Mutating an antibody Fv against a hemerythrin-like domain-containing protein

Target sequence: MSLTIDLDAAGIVALERNHAGLLGLCLTLEEIADSIPFDVDSATCRAVTETLGPLLTEAHRLEEQILFPDFDRNAGSCFAAMMIERLKAEHRCDGLACEEMVKTLETLAEVKCPLPPETVRYMLQGFLEGLRRHVSSERLMIETLLAAKAEGRDVFA

Starting Fv: VH: EVQLLESGGGLVQPGGSLRLSCAASGFISIDYAMSWVRQAPGKGLELVSDIGPLFLNYATYYSDSVKDRFTISRDDSKNTLYLQMNSLRAEDTAVYYCTVTKLHRIQYWGQGTLVTVSS VL: DIQLTQSPSSLSASVGDRVTITCRASQSVREGRNNYLHWYQQKPGKAPKLLIYRASSLQSGVPSRFSGSGSGTDFTLTISSLQPEDFATYYCQHQYRRPSTFGGGTKVEIK

This is the structural model for those sequences.
Amino acid sequence: MSLTIDLDAAGIVALERNHAGLLGLCLTLEEIADSIPFDVDSATCRAVTETLGPLLTEAHRLEEQILFPDFDRNAGSCFAAMMIERLKAEHRCDGLACEEMVKTLETLAEVKCPLPPETVRYMLQGFLEGLRRHVSSERLMIETLLAAKAEGRDVFA
Amino acid sequence: EVQLLESGGGLVQPGGSLRLSCAASGFISIDYAMSWVRQAPGKGLELVSDIGPLFLNYATYYSDSVKDRFTISRDDSKNTLYLQMNSLRAEDTAVYYCTVTKLHRIQYWGQGTLVTVSS
Amino acid sequence: DIQLTQSPSSLSASVGDRVTITCRASQSVREGRNNYLHWYQQKPGKAPKLLIYRASSLQSGVPSRFSGSGSGTDFTLTISSLQPEDFATYYCQHQYRRPSTFGGGTKVEIK
Repeated sequence: MSLTIDLDAAGIVALERNHAGLLGLCLTLEEIADSIPFDVDSATCRAVTETLGPLLTEAHRLEEQILFPDFDRNAGSCFAAMMIERLKAEHRCDGLACEEMVKTLETLAEVKCPLPPETVRYMLQGFLEGLRRHVSSERLMIETLLAAKAEGRDVFA
Repeated sequence: EVQLLESGGGLVQPGGSLRLSCAASGFISIDYAMSWVRQAPGKGLELVSDIGPLFLNYATYYSDSVKDRFTISRDDSKNTLYLQMNSLRAEDTAVYYCTVTKLHRIQYWGQGTLVTVSS
Repeated sequence: DIQLTQSPSSLSASVGDRVTITCRASQSVREGRNNYLHWYQQKPGKAPKLLIYRASSLQSGVPSRFSGSGSGTDFTLTISSLQPEDFATYYCQHQYRRPSTFGGGTKVEIK
């Protein structure tokens, strides 16, 4: 049974839609961070807790099942393999950080957060900046793959 | 600075169609909820339709008075919100405002575009 | 749907008067620490503008003579000393659940 999947137009659209959703979440997280401690919007916190996990899970699925295998096959270098392993390690850390972030946002929405406001603000900023950096790296990976495929098809066809 | 510019209003006969546009600038529209709010001459404000941000899957709502006749949509590449209005009735006559919701409140209003439905 | 009832529908007042407008919701609009009830001002021929959000928070750039209070279902907008530029129509609005709805409005006129 082959698990190899080539990155195609539908896969690119799915990745780009997911990345745009993650960046929209980052903007919302930044707005929450800026509102702490006195202007926190409980409904916004709940909306994030309901969407963050599913959106990250879909991102990781698309990247690990489609993007990374295609990049590994088509970039063909040990540098590409290292980059993929680094990004997979980030996925595991993202999952754990997401669980912590969801719990923190839930307690913030219920006015039960035991953490100091400065600590919560720092956690939100770190998390959202990590997400932004990860998306930026994967967008570059997609752009690099598309450029290489266009050049290769023209030359060898 | 956030700006919302509505267009596409005008005079139309009952049963006709119009498409309203709202060109947004100063923010990325797919990251925010947007809506159409109308005000009939001398009357109050009424929500017509709204559409959520991308990370909430663009979930839409239509008031009962316009359901199945009006369609809200957005075009990411043009940062533009649309309202397709079909089967127009005299009671649809109003100024239509484009709005942006941030943190569960309407932060920005356009200046409005007038739709007049009469024979 | 949550219905909002504003009182009064209109009032006449003089410059310097204290003005109170009420808004009653058919269901609570509270979630957690927040009441999702907002107040807007609309002058003739203009789009509405936000004055008070989440019942009691003053929007940036709005004069401090405007204040909001209330919780759950009963809400009040107060103008402590009415100015000439405050003659307008005021609307409450909830953004708690879809659909968002508006109150019928309160027209504040020069006596």

The site combined a helical surface, running from target R17 to E31 and from S42 to L55, with the D39–D41 loop and nearby V111. VH mostly covered the helices, while VL faced the loop and the start of the following helix. Residues are numbered sequentially along each chain, not by an antibody scheme. The structures and all effects on binding are a prediction model's presumably sensible guesses, and nothing was measured. Each variant was compared with its parent, the best design up to that point.

VL N34E, in CDR-L1, made predicted binding much weaker. The asparagine had hydrogen-bonded to target S42 and to the backbone of V40 and S42, whereas the glutamate variant could not be placed reliably. A negative charge was probably unwelcome so close to target D39 and D41.

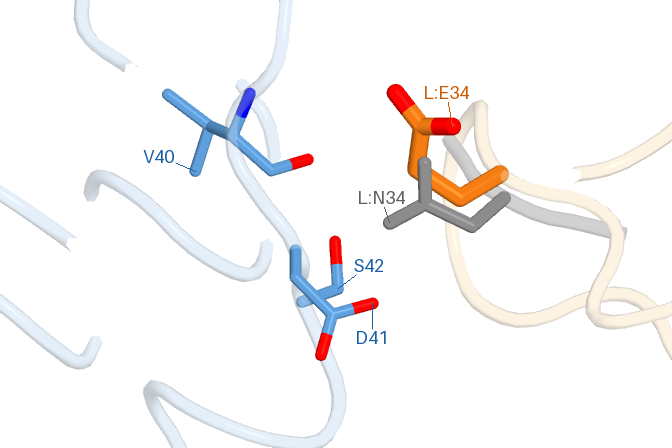
VL N34E laid onto the parent's pose near target V40, D41 and S42, with the old side chain gray, the new one orange and target residues blue. In every panel, a dashed line is a polar contact in that particular model; the description keeps to bonds found in a majority of the models.

With VH H104S, in CDR-H3, the modelled interaction got stronger. Histidine had rested against target A43 and T44, while serine hydrogen-bonded to D41 through both its side chain and its backbone. VH L103 also came to lie against D41, although VL R54 lost its salt bridge to that residue. A small hydroxyl side chain seemed to suit the aspartate better than a bulky ring did. The mutation was carried forward.

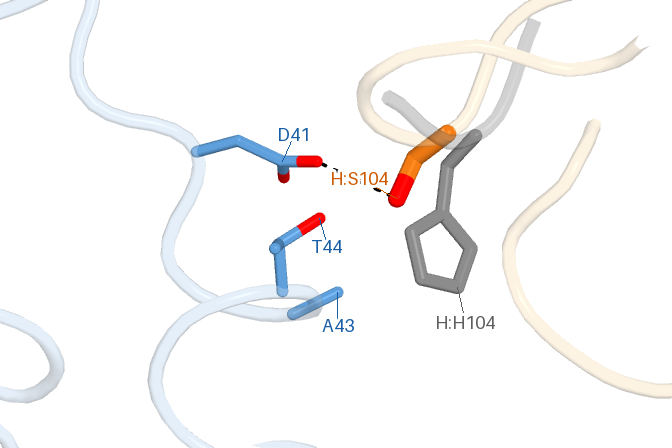
VH H104S with target D41, A43 and T44.

VH F55Q, in CDR-H2, badly underperformed in silico. Phenylalanine had covered target G21, G24, L25 and T51, and with glutamine no dependable pose emerged. Glycines leave a flat, exposed patch on a helix, which an aromatic ring can presumably cover better than a flexible polar chain.

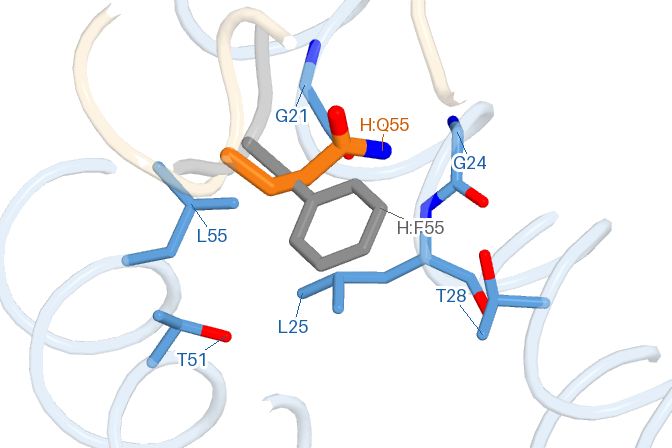
VH F55Q laid onto the parent's pose by target G21, G24, L25 and T51.

VH F55M also gave far weaker predicted binding. The Fv adopted a different pose, with methionine against target V40, S42, C45, L108 and A109 instead of the glycine patch. Hydrophobicity alone was apparently not enough to hold the original arrangement.

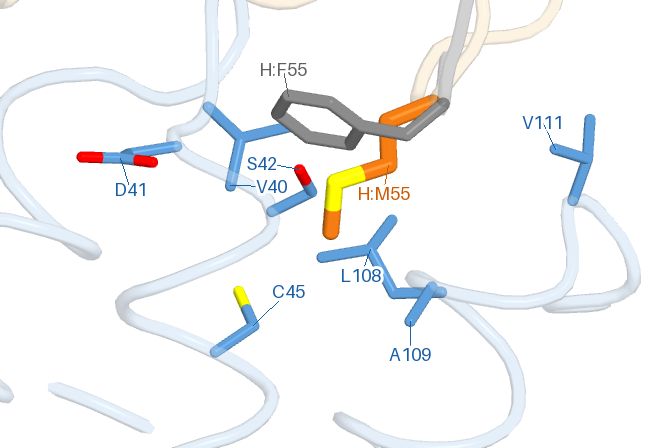
VH F55M with the parent laid onto the new pose, near target V40, S42, C45, L108 and A109.

VL Y36W, in CDR-L1, sharply weakened the modelled interaction. Tyrosine had hydrogen-bonded to target D41 and the backbone of S42 and A43, and had leaned on A43. The tryptophan variant had no trustworthy pose. Its larger ring lacks the hydroxyl and probably could not reproduce that polar network.

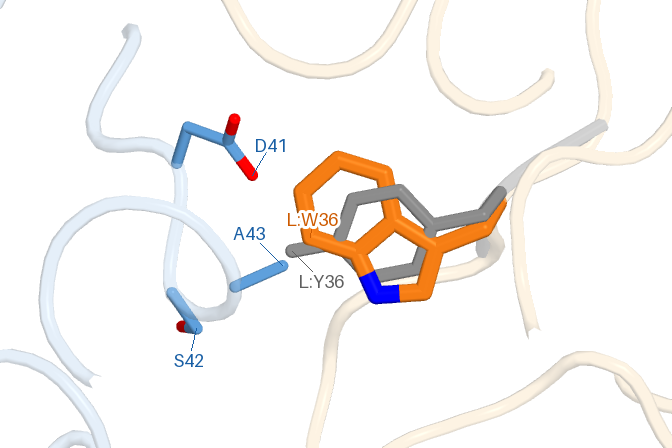
VL Y36W laid onto the parent's pose by target D41, S42 and A43.

VH I28R, in CDR-H1, outperformed the parent in silico. Isoleucine had made no consistent contact with the target, and arginine only grazed L23 and G24. A long polar side chain may have suited this exposed edge, but such light contact does not really explain the gain. The parent now carried VH I28R/H104S.

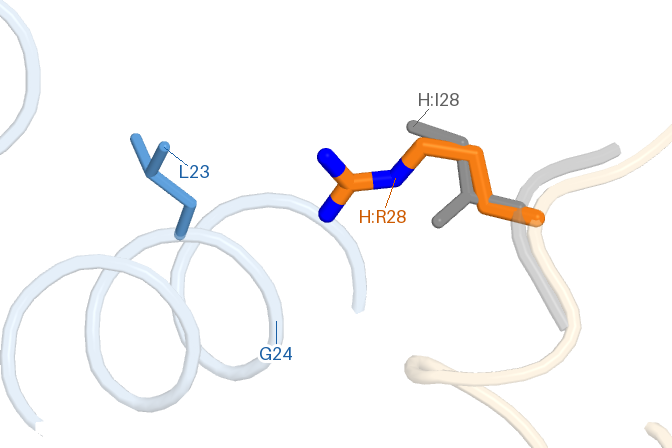
VH I28R with target L23 and G24.

Predicted binding fell steeply with VL Y36F. The parent's tyrosine lay against target D41 and A43 and hydrogen-bonded to D41 and the S42 and A43 backbone, but phenylalanine left the complex without a convincing pose. Since the only difference is the hydroxyl, that group was very likely essential, which also fits the tryptophan result.

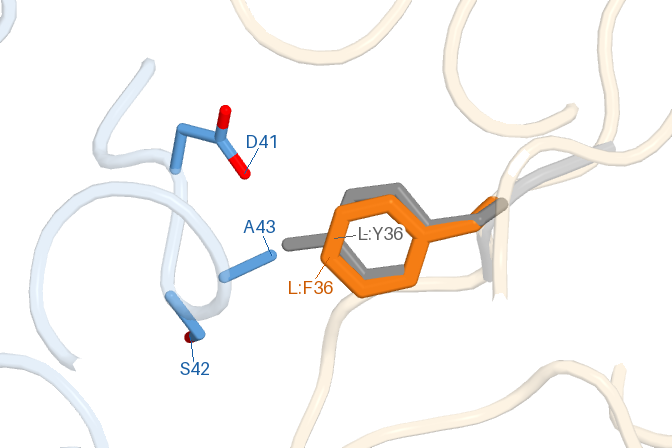
VL Y36F laid onto the parent's pose by target D41, S42 and A43.

VH F55P made the modelled interaction much weaker. In this parent, phenylalanine spanned target G21, G24, L25 and T28, while proline reached only G21 and L25. Proline may also have distorted the CDR-H2 backbone. Taken with glutamine and methionine, this suggested that the patch needed a broad, flat ring.

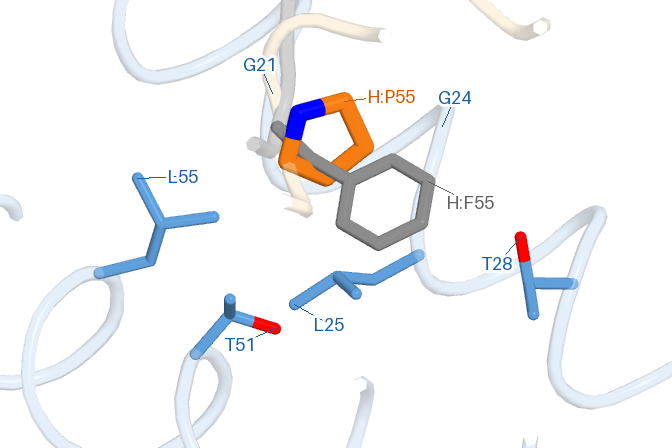
VH F55P with target G21, G24, L25 and T28.

VL R54N, in CDR-L2, left predicted binding essentially unchanged. Arginine had formed a salt bridge with target D39 and a hydrogen bond to its backbone, and asparagine made no lasting contact. Exposed ion pairs often contribute little because water competes for both charges, which may have applied here. Arginine stayed in the parent.

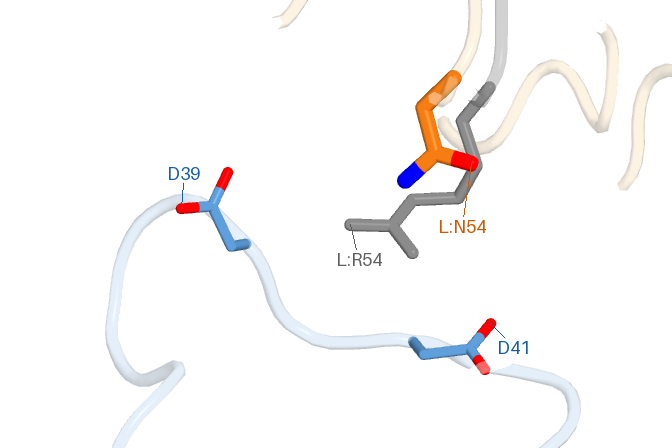
VL R54N with target D39 and D41.

VL E31L, in CDR-L1, underperformed by a wide margin in silico. The glutamate had formed a salt bridge with target R46, and the leucine variant found no reliable pose. Unlike the pair at target D39, this one appeared to matter, perhaps because leucine left the arginine facing a nonpolar group with nothing to balance its charge.

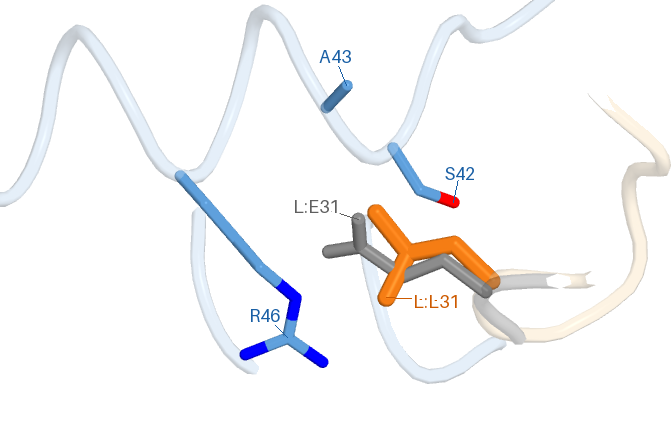
VL E31L laid onto the parent's pose by target S42, A43 and R46.

VH Y58W, in CDR-H2, strengthened predicted binding. Tyrosine had only brushed target R17, and tryptophan had no persistent target contact at all. The new contacts appeared elsewhere: VH R28 hydrogen-bonded to the backbone of target A20, and VH L56 settled against A47. The effect was probably indirect, with the larger ring adjusting the loop or the seating of the Fv. The parent became VH I28R/Y58W/H104S.

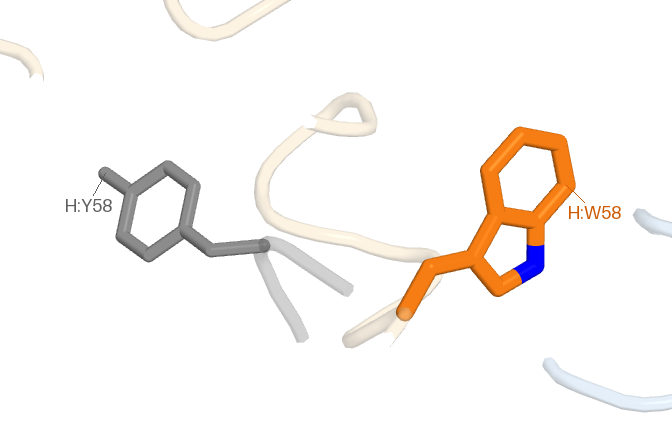
VH Y58W with the parent laid onto the new pose, and no target residue close enough to be drawn.

VL R33G, in CDR-L1, made no real difference in silico and was not kept. Arginine had rested on target V111, while glycine merely skimmed S42 and V111. Removing the whole side chain at no evident cost suggested that this contact was peripheral.

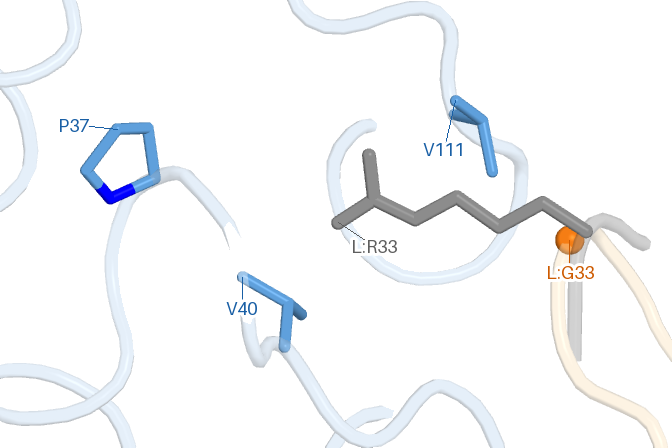
VL R33G with target P37, V40 and V111.

The modelled interaction held about level with VL N34Q. Glutamine preserved asparagine's hydrogen bonds to target S42 and its backbone, lay against S42 and also reached the V40 backbone. VL R54 regained a salt bridge with target D41, yet the additions brought no net benefit, so asparagine stayed. Glutamine is nearly the same size as glutamate, so the loss with N34E probably came from the charge or the missing amide donor rather than the length.

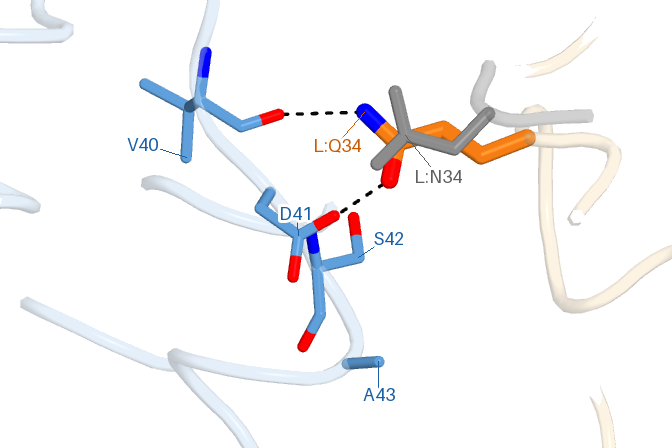
VL N34Q with target V40, D41, S42 and A43.

VL S57A, in CDR-L2, performed much like the parent in silico and was not adopted. Serine had been in only marginal contact with target D39, and alanine made no regular contact, so there was apparently little to lose.

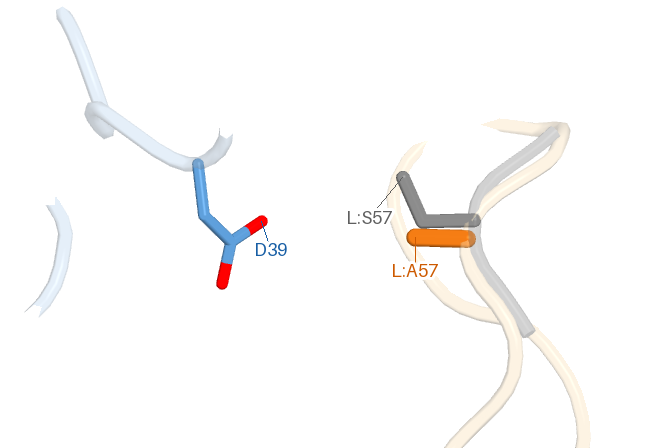
VL S57A with target D39.

Predicted binding was weaker with VH Y32S, in CDR-H1. Tyrosine had lain against target L27 and E31 and hydrogen-bonded to E31, and serine held none of this. VH R28 also lost its bond to the A20 backbone. A new salt bridge from VH R105 to target D39, and packing of VL R54 on D39, did not compensate. Serine kept a hydroxyl but presumably lacked the reach to deliver it and the ring to cover L27.

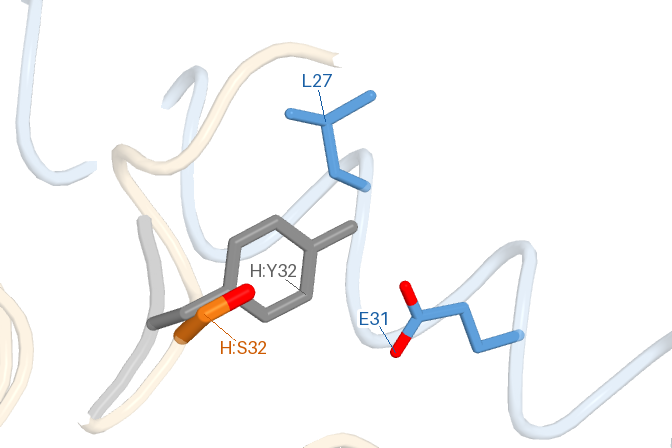
VH Y32S with target L27 and E31.

VH L103I, in CDR-H3, weakened the modelled interaction. Leucine had touched both target D41 and T44. Isoleucine kept T44 and added a backbone hydrogen bond to it, but lost D41. The light chain's contacts shifted too: VL E31 met target A43, VL R33 met V40 and made a backbone hydrogen bond to S42, and VL Y53 stopped packing on D39. Branching closer to the backbone may have fitted this spot less well, despite the added contacts.

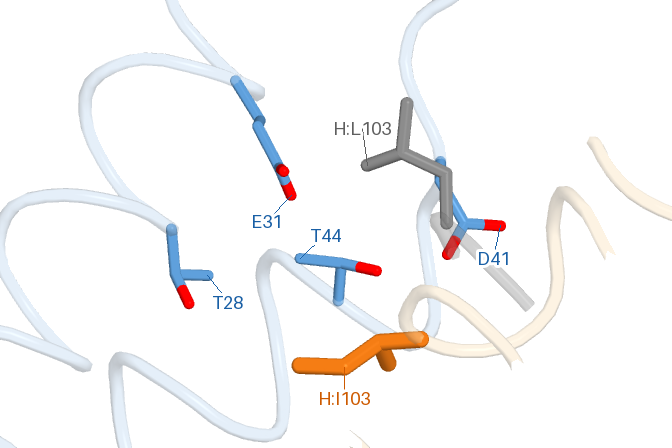
VH L103I with target T28, E31, D41 and T44.

The best design overall was VH I28R/Y58W/H104S with VL unchanged. Its predicted binding was far stronger than that of the starting Fv, and its interface was modelled with confidence.

Final Fv: VH: EVQLLESGGGLVQPGGSLRLSCAASGFRSIDYAMSWVRQAPGKGLELVSDIGPLFLNWATYYSDSVKDRFTISRDDSKNTLYLQMNSLRAEDTAVYYCTVTKLSRIQYWGQGTLVTVSS VL: DIQLTQSPSSLSASVGDRVTITCRASQSVREGRNNYLHWYQQKPGKAPKLLIYRASSLQSGVPSRFSGSGSGTDFTLTISSLQPEDFATYYCQHQYRRPSTFGGGTKVEIK

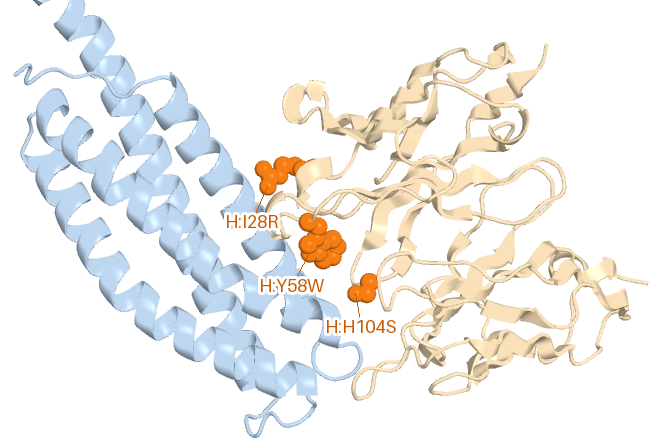
The whole final complex, with the target pale blue, the Fv pale orange and the side chains that differ from the start as orange spheres.

Around target V40–A43, the predictions favored neutral hydrogen-bonding groups: tyrosine with its hydroxyl at VL 36, an amide (asparagine or glutamine) at VL 34, and a small serine at VH 104. Beside these, they preferred leucine at VH 103 and an acid at VL 31 to pair with target R46. On the helical face they favored aromatic rings, with phenylalanine at VH 55 over the G21/G24/L25 patch and tyrosine at VH 32 against target L27 and E31. Arginine at VH 28 and tryptophan at VH 58 helped from the edge for less certain reasons, while VL 33, 54 and 57 each tolerated the substitution tried. By these predictions, the things to avoid were an acid at VL 34, loss of the VL 36 hydroxyl or the VL 31 charge, non-aromatic replacements at VH 55 or 32, and isoleucine at VH 103.